The surface this nanobody covers on its target, a DUF503 domain-containing protein from Thermotogota, is mostly helical, with exposed tryptophans beside a short loop and the edge of a strand.

Target sequence: MHVGYMTYLLRLYGISSLKEKRAVIKPVLNDLRRKFNASVVETGKHDSKQESEITVCMVANERGELDSLFQSVWQRIIWNGLEVSGEDGEIW

Starting nanobody: DVQLVESGGGLVQPGGSLRLSCAASGFTSSINAMGWFRQAPGKEREFIGAILWKSGKTYYAVSEKGRFTISRDNSKNTLYLQMNSLRPEDTAVYYCAAQAAPPPGSTDGDLADYWGQGTLVTVSS

Modelled complex:
Amino acid sequence: MHVGYMTYLLRLYGISSLKEKRAVIKPVLNDLRRKFNASVVETGKHDSKQESEITVCMVANERGELDSLFQSVWQRIIWNGLEVSGEDGEIW
Amino acid sequence: DVQLVESGGGLVQPGGSLRLSCAASGFTSSINAMGWFRQAPGKEREFIGAILWKSGKTYYAVSEKGRFTISRDNSKNTLYLQMNSLRPEDTAVYYCAAQAAPPPGSTDGDLADYWGQGTLVTVSS
């Protein structure tokens, strides 16, 4: 049994208020939760209109499965049109 | 109606190059991303890379080693894949894909809502 997290740093363009940011980010958080059955939280950059920091946590029986899942999360973020400028995480 | 039409596939010798094109038409909302996938016989479809349509930022699969380059021409609504140093293992059907807003996200199991018919690339001597 393995546990892992990955934090994705996102860039946002054309956001004029934090309310507008939430309207962009919240659907993506909900999509990731539903698609991957994962714990997903915005963990940083709460006061930034230009950035967001999203952390995804999952468990699996195989390490390789977690690696594949985090790659799929990354791809889903990209295909939702969000720029990923960095990522950092760990699997145990 | 949304249409993605790939072209540029064909037979090429190992070490050769090909440039694939994907012409996009019929989108009524903004395009979030476009990208390339491939599927070799008997294998699952493989992500190659994508471009965020508005910014032009490109992303490649972790396994990609820099032989392929994705670009776009906004004036023609066309996506390109430049493939260099081709190997027999690159033989596959290459698919163009797109995701448009809204709704955000793909349907169950898919990264993108719109797919082309594919273009065959064969790398053989």
């Amino acid at each position: 049994m393995h546990v892992g997290y990955m934090t994705y740093l996102l860039r946002l363009y054309g956001i004029s208020s934090l309310k507008e940011k939430r309207a962009v980010i919240k659907p993506v958080l909900n999509d990731l939760r539903r698609k991957f059955n994962a714990s997903v939280v915005e963990t940083g950059k709460h006061d930034s209109k230009q950035e967001s920091e999203i952390t995804v946590c999952m468990v699996a029986n195989e390490r390789g499965e977690l690696d594949s899942l985090f790659q799929s999360v990354w791809q889903r973020i990209i295909w939702n049109g969000l720029e990923v400028s960095g990522e950092d995480g760990e699997i145990w | 109606d949304v249409q993605l039409v790939e072209s540029g596939g064909g037979l090429v010798q190992p070490g050769g190059s090909l440039r694939l094109s994907c012409a996009a038409s019929g989108f009524t909302s903004s395009i979030n991303a476009m990208g390339w996938f491939r599927q070799a016989p008997g294998k699952e479809r493989e992500f190659i890379g994508a471009i965020l349509w508005k910014s032009g930022k490109t992303y490649y699969a972790v396994s990609e080693k820099g032989r392929f380059t994705i670009s776009r021409d906004n004036s023609k609504n066309t996506l390109y894949l430049q493939m260099n140093s081709l190997r027999p293992e690159d033989t596959a059907v290459y698919y163009c894909a797109a995701q448009a807003a809204p709704p955000p996200g793909s349907t169950d199991g898919d990264l993108a809502d719109y797919w082309g018919q594919g273009t065959l690339v064969t790398v053989s001597s």

All structures and binding changes here are computed predictions, not measurements. Numbering is sequential along each chain and follows no antibody scheme.

At the start, target Trp79 is surrounded by the binder's Ala33, Phe37, Phe47, Ala50, Ala97, Gln99, Leu111 and Ala112, while CDR2 covers target Trp74, Ile78 and Glu83. Each variant is made from, and compared with, the best design so far, which we call the template.

Does Y59W with D108I hurt or help binding? It hurts badly, by prediction. In CDR2, Tyr59 lies against target Trp74 and Ile78 and hydrogen-bonds to the backbone of target Val84, whereas binder Asp108 has no steady contact. Tryptophan may fit this spot poorly, but the variant has no reliable pose to inspect.

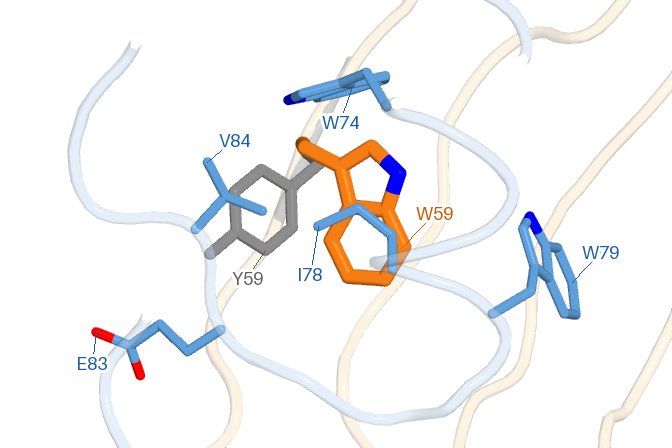
Y59W laid onto the template's pose, with the old side chain gray, the new one orange, and target residues including Trp74, Ile78 and Val84 blue. In every panel, a dashed line is a polar contact in that particular model; the text counts only contacts that most of the models share.

Consider K57Y with S106D: does it raise, lower or preserve binding? It lowers predicted binding. Binder Lys57 rests on target Glu83, and binder Ser106 has no settled partner. Removing a positive charge beside that glutamate could be costly, though the new arrangement is uncertain.

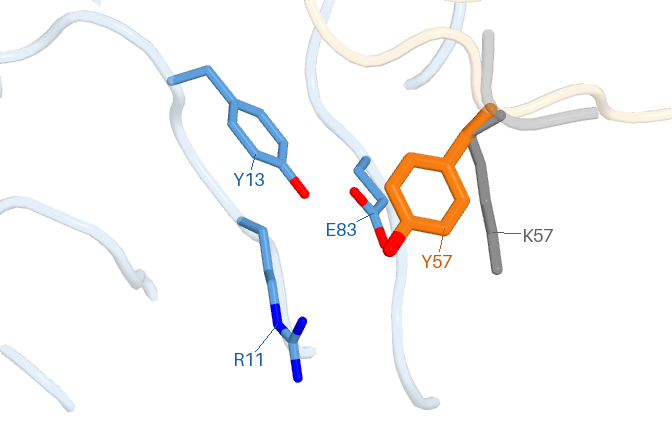
K57Y with target Arg11, Tyr13 and Glu83.

Does the variant with A33K and A50G bind more tightly than the template? No, modelled binding is weaker. Both alanines line the space for target Trp79. With no trustworthy pose, we can only infer that lysine crowds the ring or that glycine withdraws support from it.

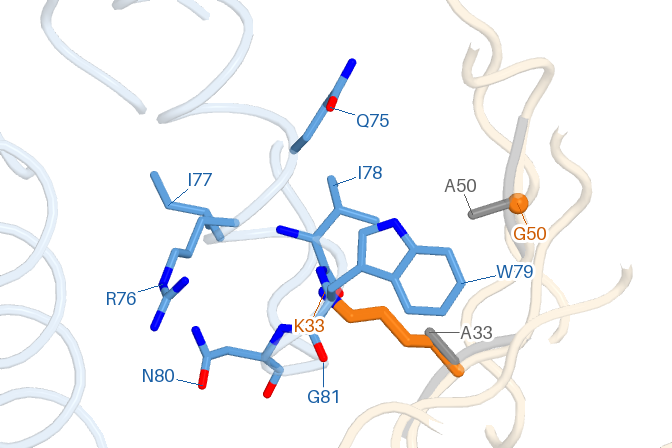
A33K and A50G on the template's pose, around target Trp79.

Should we expect A98W, Q99V and D108W together to keep, gain or lose binding? They are likely to lose it. In CDR3, Gln99 presses on target Trp79, Ala98 grazes it, and Asp108 makes no lasting contact. The tryptophan's pocket may be distorted, but the variant cannot be placed confidently.

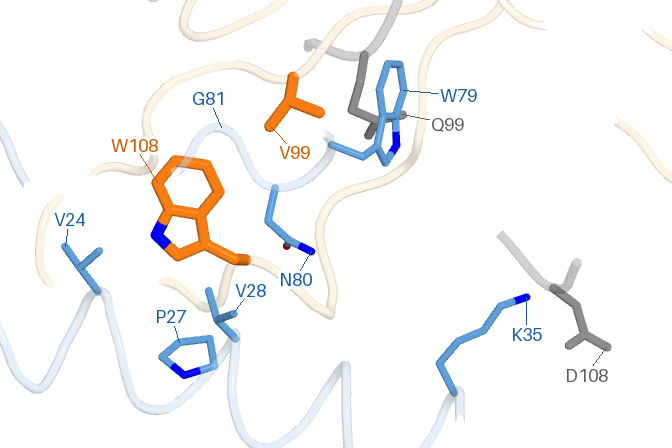
Q99V and D108W with target Pro27, Val28 and Trp79.

Is the variant with A33Y, Y59K and L111W an improvement? No, it is a large predicted step backward. Two neighbors of target Trp79 grow bulkier, and the ring lying on target Trp74 and Ile78 gives way to a charged chain. Either crowding or lost packing could explain why no dependable pose emerges.

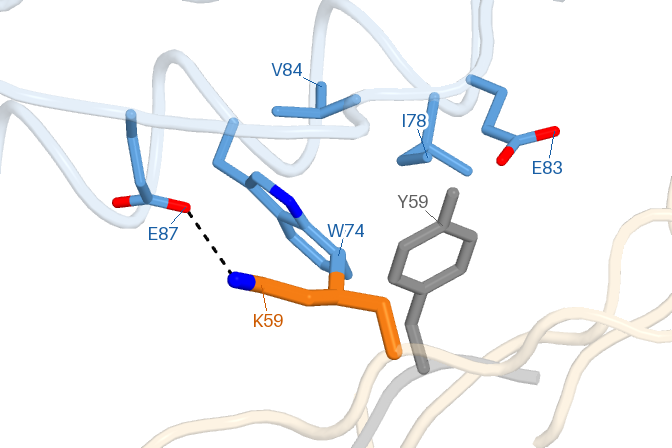
Y59K with target Trp74, Ile78 and Glu83.

Is binding lost with Y59L, G105A and S106T? Yes, predicted binding declines. Leucine lacks the ring and hydroxyl of binder Tyr59, and alanine may restrict CDR3 where the Gly105 backbone hydrogen-bonds to target Asn80. The pose is too uncertain to check either idea.

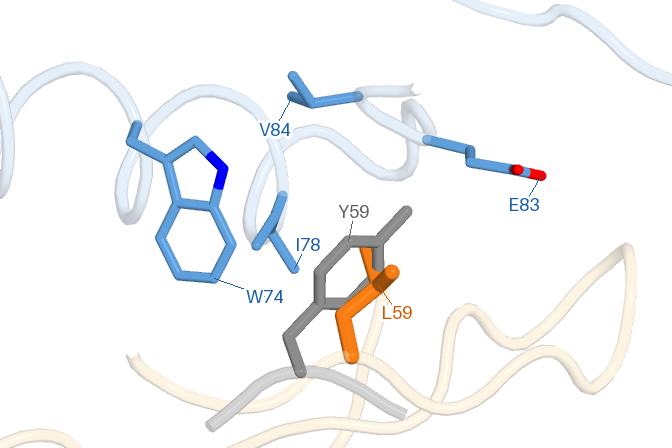
Y59L with target Trp74, Ile78 and Val84.

Do G35D, Y59W and T107G hurt or help? They are predicted to hurt greatly. Binder Gly35 and Thr107 only brush target Trp79 and Arg76, respectively, but aspartate could bring a charge into a greasy pocket. Tryptophan at 59 again accompanies an unresolved pose, though never as the sole change.

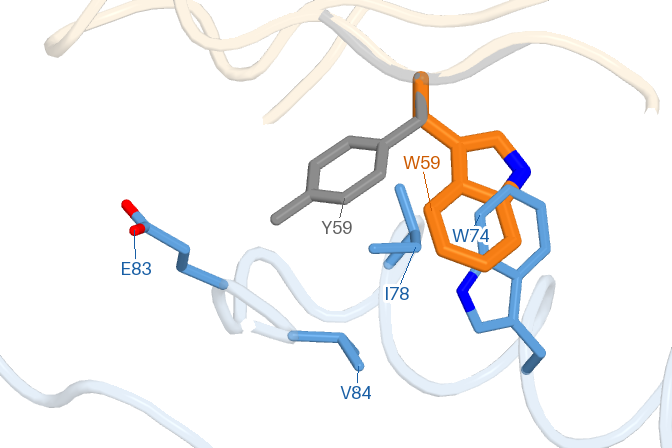
Y59W overlaid on the template's pose, by target Trp74 and Ile78.

Take N32Y, Y59F and D108W: does binding rise, fall or hold? It falls sharply in the prediction. Phenylalanine keeps a ring but cannot hydrogen-bond to target Val84, and tyrosine may be too large where CDR1's Asn32 meets target Asn80 and Gly81. With three changes and no credible pose, the cause stays open.

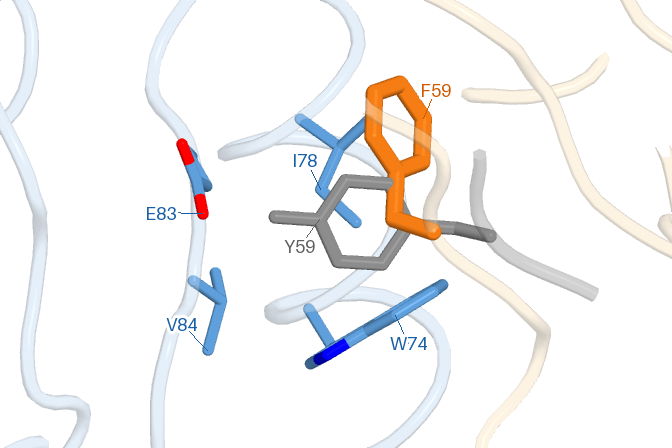
Y59F with target Trp74, Ile78 and Val84.

Does G105D with G109P bind more tightly? No, computed binding is essentially unchanged, and the template stays. The backbone bond from binder Gly105 to target Asn80 disappears, and neither new residue holds a contact. As the pose shifts, binder Phe47 and Leu111 leave target Trp79, while binder Asp113 gains a salt bridge to target Arg76 that perhaps compensates.

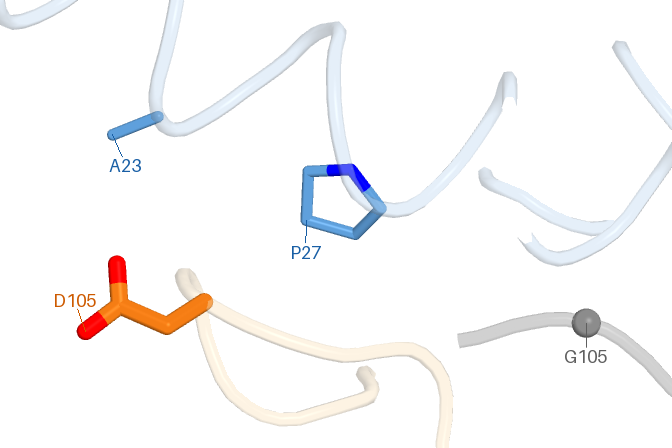
G105D with target Ala23 and Pro27, the old binder laid onto the new pose.

What should we expect of L52D with G105R? A heavy loss of binding is likely. Binder Leu52 sits on target Ile78, Gly81 and Glu83, so aspartate would put a negative charge beside both a hydrophobic side chain and another acid. Arginine may also disturb CDR3's bond to target Asn80, though the variant's contacts cannot be trusted.

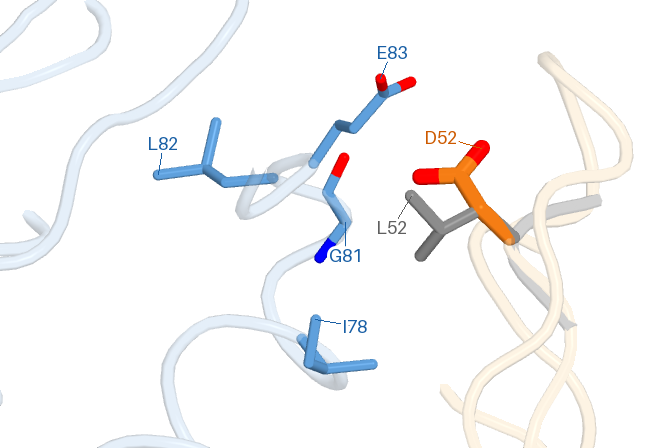
L52D on the template's pose, with target Ile78, Gly81 and Glu83.

Do S30G, N32V and Q99R improve on the template? Yes, the predicted improvement is large, and all three are carried forward. Binder Arg99 keeps the packing on target Trp79 and adds a hydrogen bond to target Asn80. Arginine suits such a site because it can lie along an aromatic ring while its tip donates hydrogen bonds. In CDR1, Val32 touches more lightly than asparagine did, and position 30 stays free of the target. Arg99 is thus the likeliest contributor, though it is not tested alone.

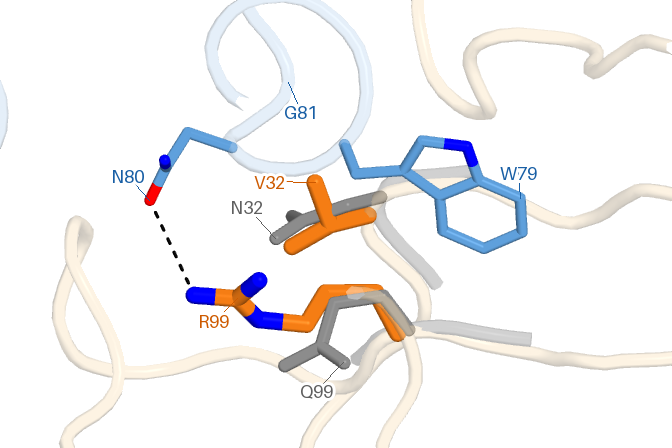
N32V and Q99R with target Trp79, Asn80 and Gly81.

Is binding lost with K57R and S106G? Yes, it declines in the model. Binder Arg57 stays on target Glu83 and even adds a salt bridge, so that contact does not explain the result. Glycine gives up Ser106's faint contacts with target Asp31 and Arg76, and may loosen CDR3.

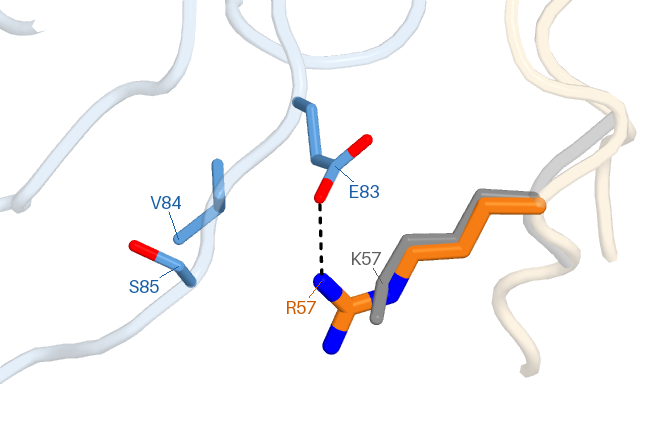
K57R with target Glu83, Val84 and Ser85.

Do R99E, G105A and G109R help or hurt? They hurt predicted binding severely. Binder Glu99 still lies on target Trp79, but three hydrogen bonds vanish: from positions 99 and 105 to target Asn80, and from the Gly109 backbone to target Arg76. Binder Phe47 and Ala50 also slip off Trp79, suggesting that CDR3's polar contacts help seat the pocket.

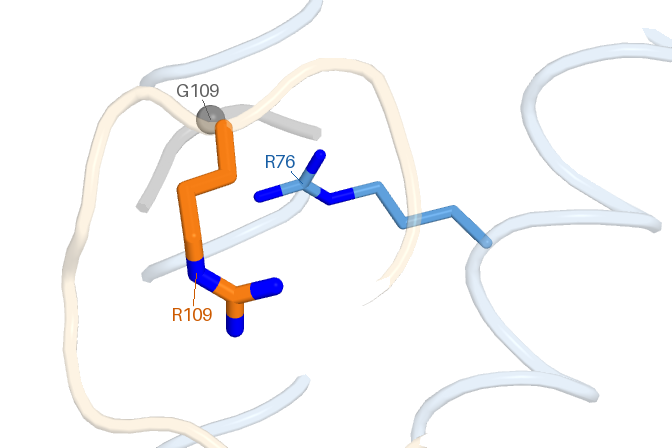
G109R with target Arg76.

Consider Y59H with R99F: is binding raised, lowered or preserved? It is predicted to be much lower. Histidine is shorter and more polar than the tyrosine spanning target Trp74, Ile78, Glu83 and Val84, and phenylalanine cannot hydrogen-bond to target Asn80. Both losses may matter, as no convincing pose remains.

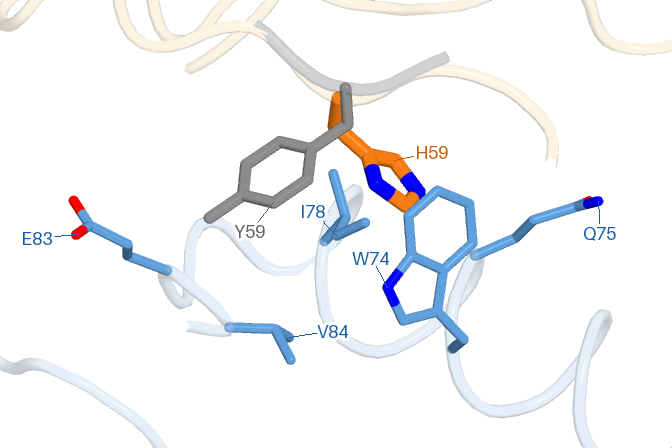
Y59H laid onto the template's pose, with target Trp74, Ile78 and Val84.

Does K57H with R99N bind more tightly? No, computed binding is far weaker. Binder His57 still meets target Glu83. Binder Asn99 bonds to the backbone of target Trp79 but loses arginine's packing there and its bond to target Asn80, probably for lack of reach. Binder Gly109 also releases target Arg76, and new packing by binder Val32 and Ala97 apparently cannot compensate.

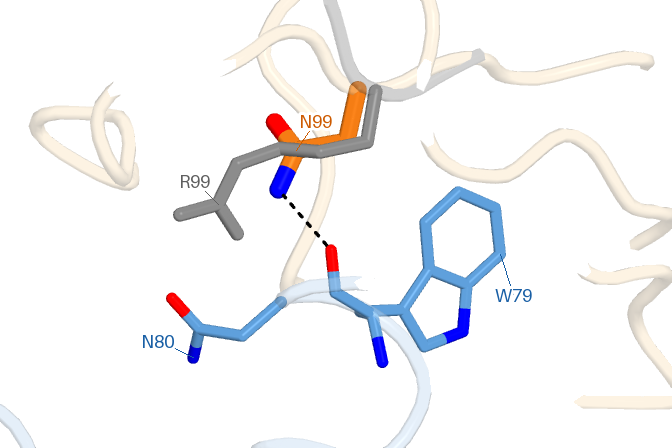
R99N with target Trp79 and Asn80.

Is S29F with D113S expected to keep, gain or lose binding? It is likely to gain, and it becomes the template. Binder Ser113 hydrogen-bonds to target Trp79, where aspartate had no steady contact, while position 29 has none before or after. The pose shifts: binder Lys57 forms a salt bridge with target Glu83, and binder Val32 and Ala97 settle on target Gly81 and Trp79. In exchange, binder Phe47 leaves target Trp74 and binder Tyr59 leaves target Val84, so that hydrogen bond appears dispensable. Either change could drive the shift.

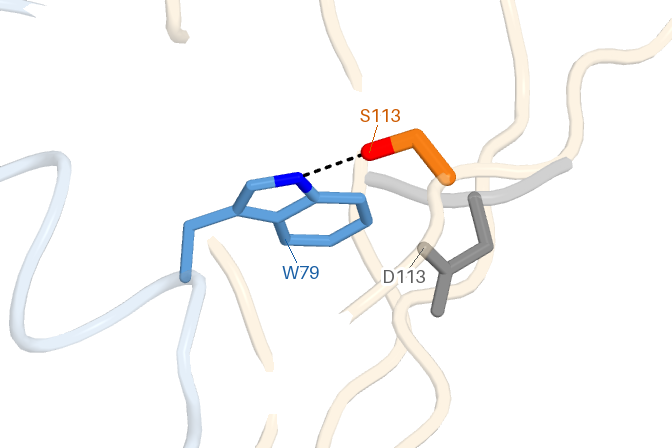
D113S with target Trp79, the old binder laid onto the new pose.

Are G35L, S55W and S113F an improvement? No, they are a major predicted setback. Phenylalanine cannot make serine's bond to target Trp79, and leucine adds bulk where binder Gly35 just reaches that residue. Binder Ser55 has no regular partner, so an overfilled pocket is plausible, although no firm pose confirms it.

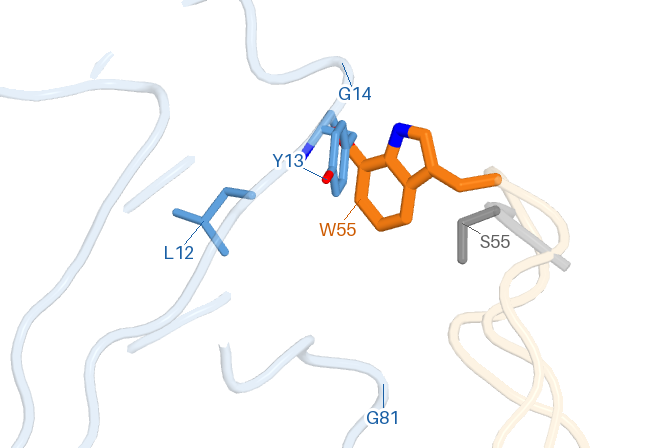
S55W with target Leu12, Tyr13, Gly14 and Gly81.

Is binding lost with G30S, D110L and S113D? Yes, modelled binding declines. Binder Asp113 keeps the hydrogen bond to target Trp79, and position 30 still has no steady contact. Suspicion therefore falls on D110L, which removes a salt bridge to target Arg34. Next door, binder Leu111 also comes away from target Pro27 and Val28.

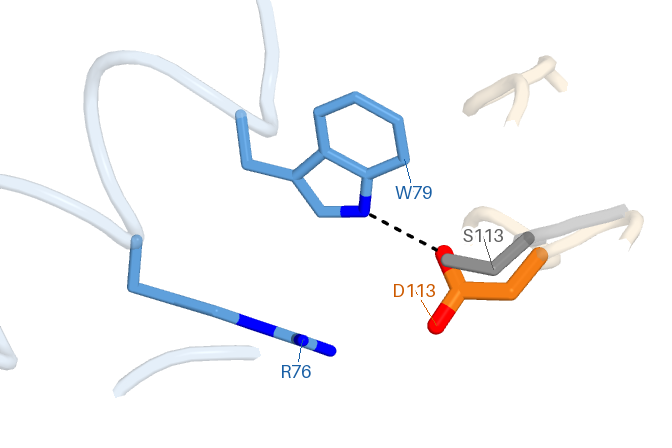
S113D with target Arg76 and Trp79.

The best design carries S29F, S30G, N32V, Q99R and D113S. Its interface is confidently modelled, and it is predicted to bind far better than the start.

Final nanobody: DVQLVESGGGLVQPGGSLRLSCAASGFTFGIVAMGWFRQAPGKEREFIGAILWKSGKTYYAVSEKGRFTISRDNSKNTLYLQMNSLRPEDTAVYYCAARAAPPPGSTDGDLASYWGQGTLVTVSS

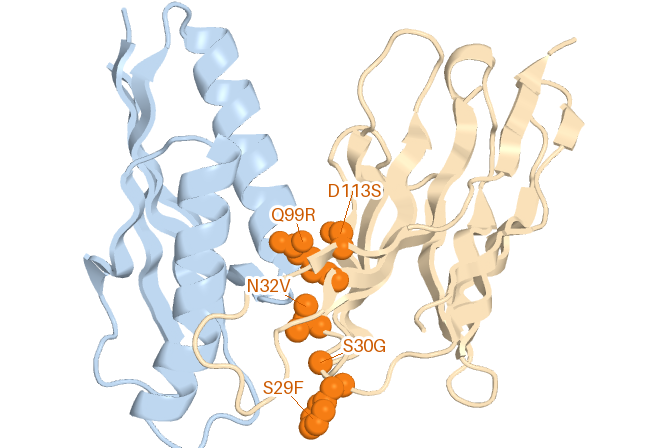
The final complex, with the target pale blue, the binder pale orange and the changed side chains as orange spheres.

So what does this target want? The predictions favor a close pocket for its Trp79, built from the binder's small Ala33, Ala50 and Ala97, aromatic Phe37 and a small hydrogen-bonding residue at 113. At 99 they favor arginine, which lies on that tryptophan, bonds to target Asn80 and pairs with target Asp31, despite the like charge of target Arg76 nearby.

On one flank, they favor hydrophobic Leu52 and aromatic Tyr59 over the target's Ile78 and Trp74 patch, with Lys57 meeting target Glu83. On the other, they favor acidic Asp110 against target Arg34 and hydrophobic Leu111 on target Pro27 and Val28. They disfavor bulk or charge at 33 and 35, an acid at 52, and every replacement tried for Tyr59 or Arg99, although each of these lessons is inferred from changes made in combination.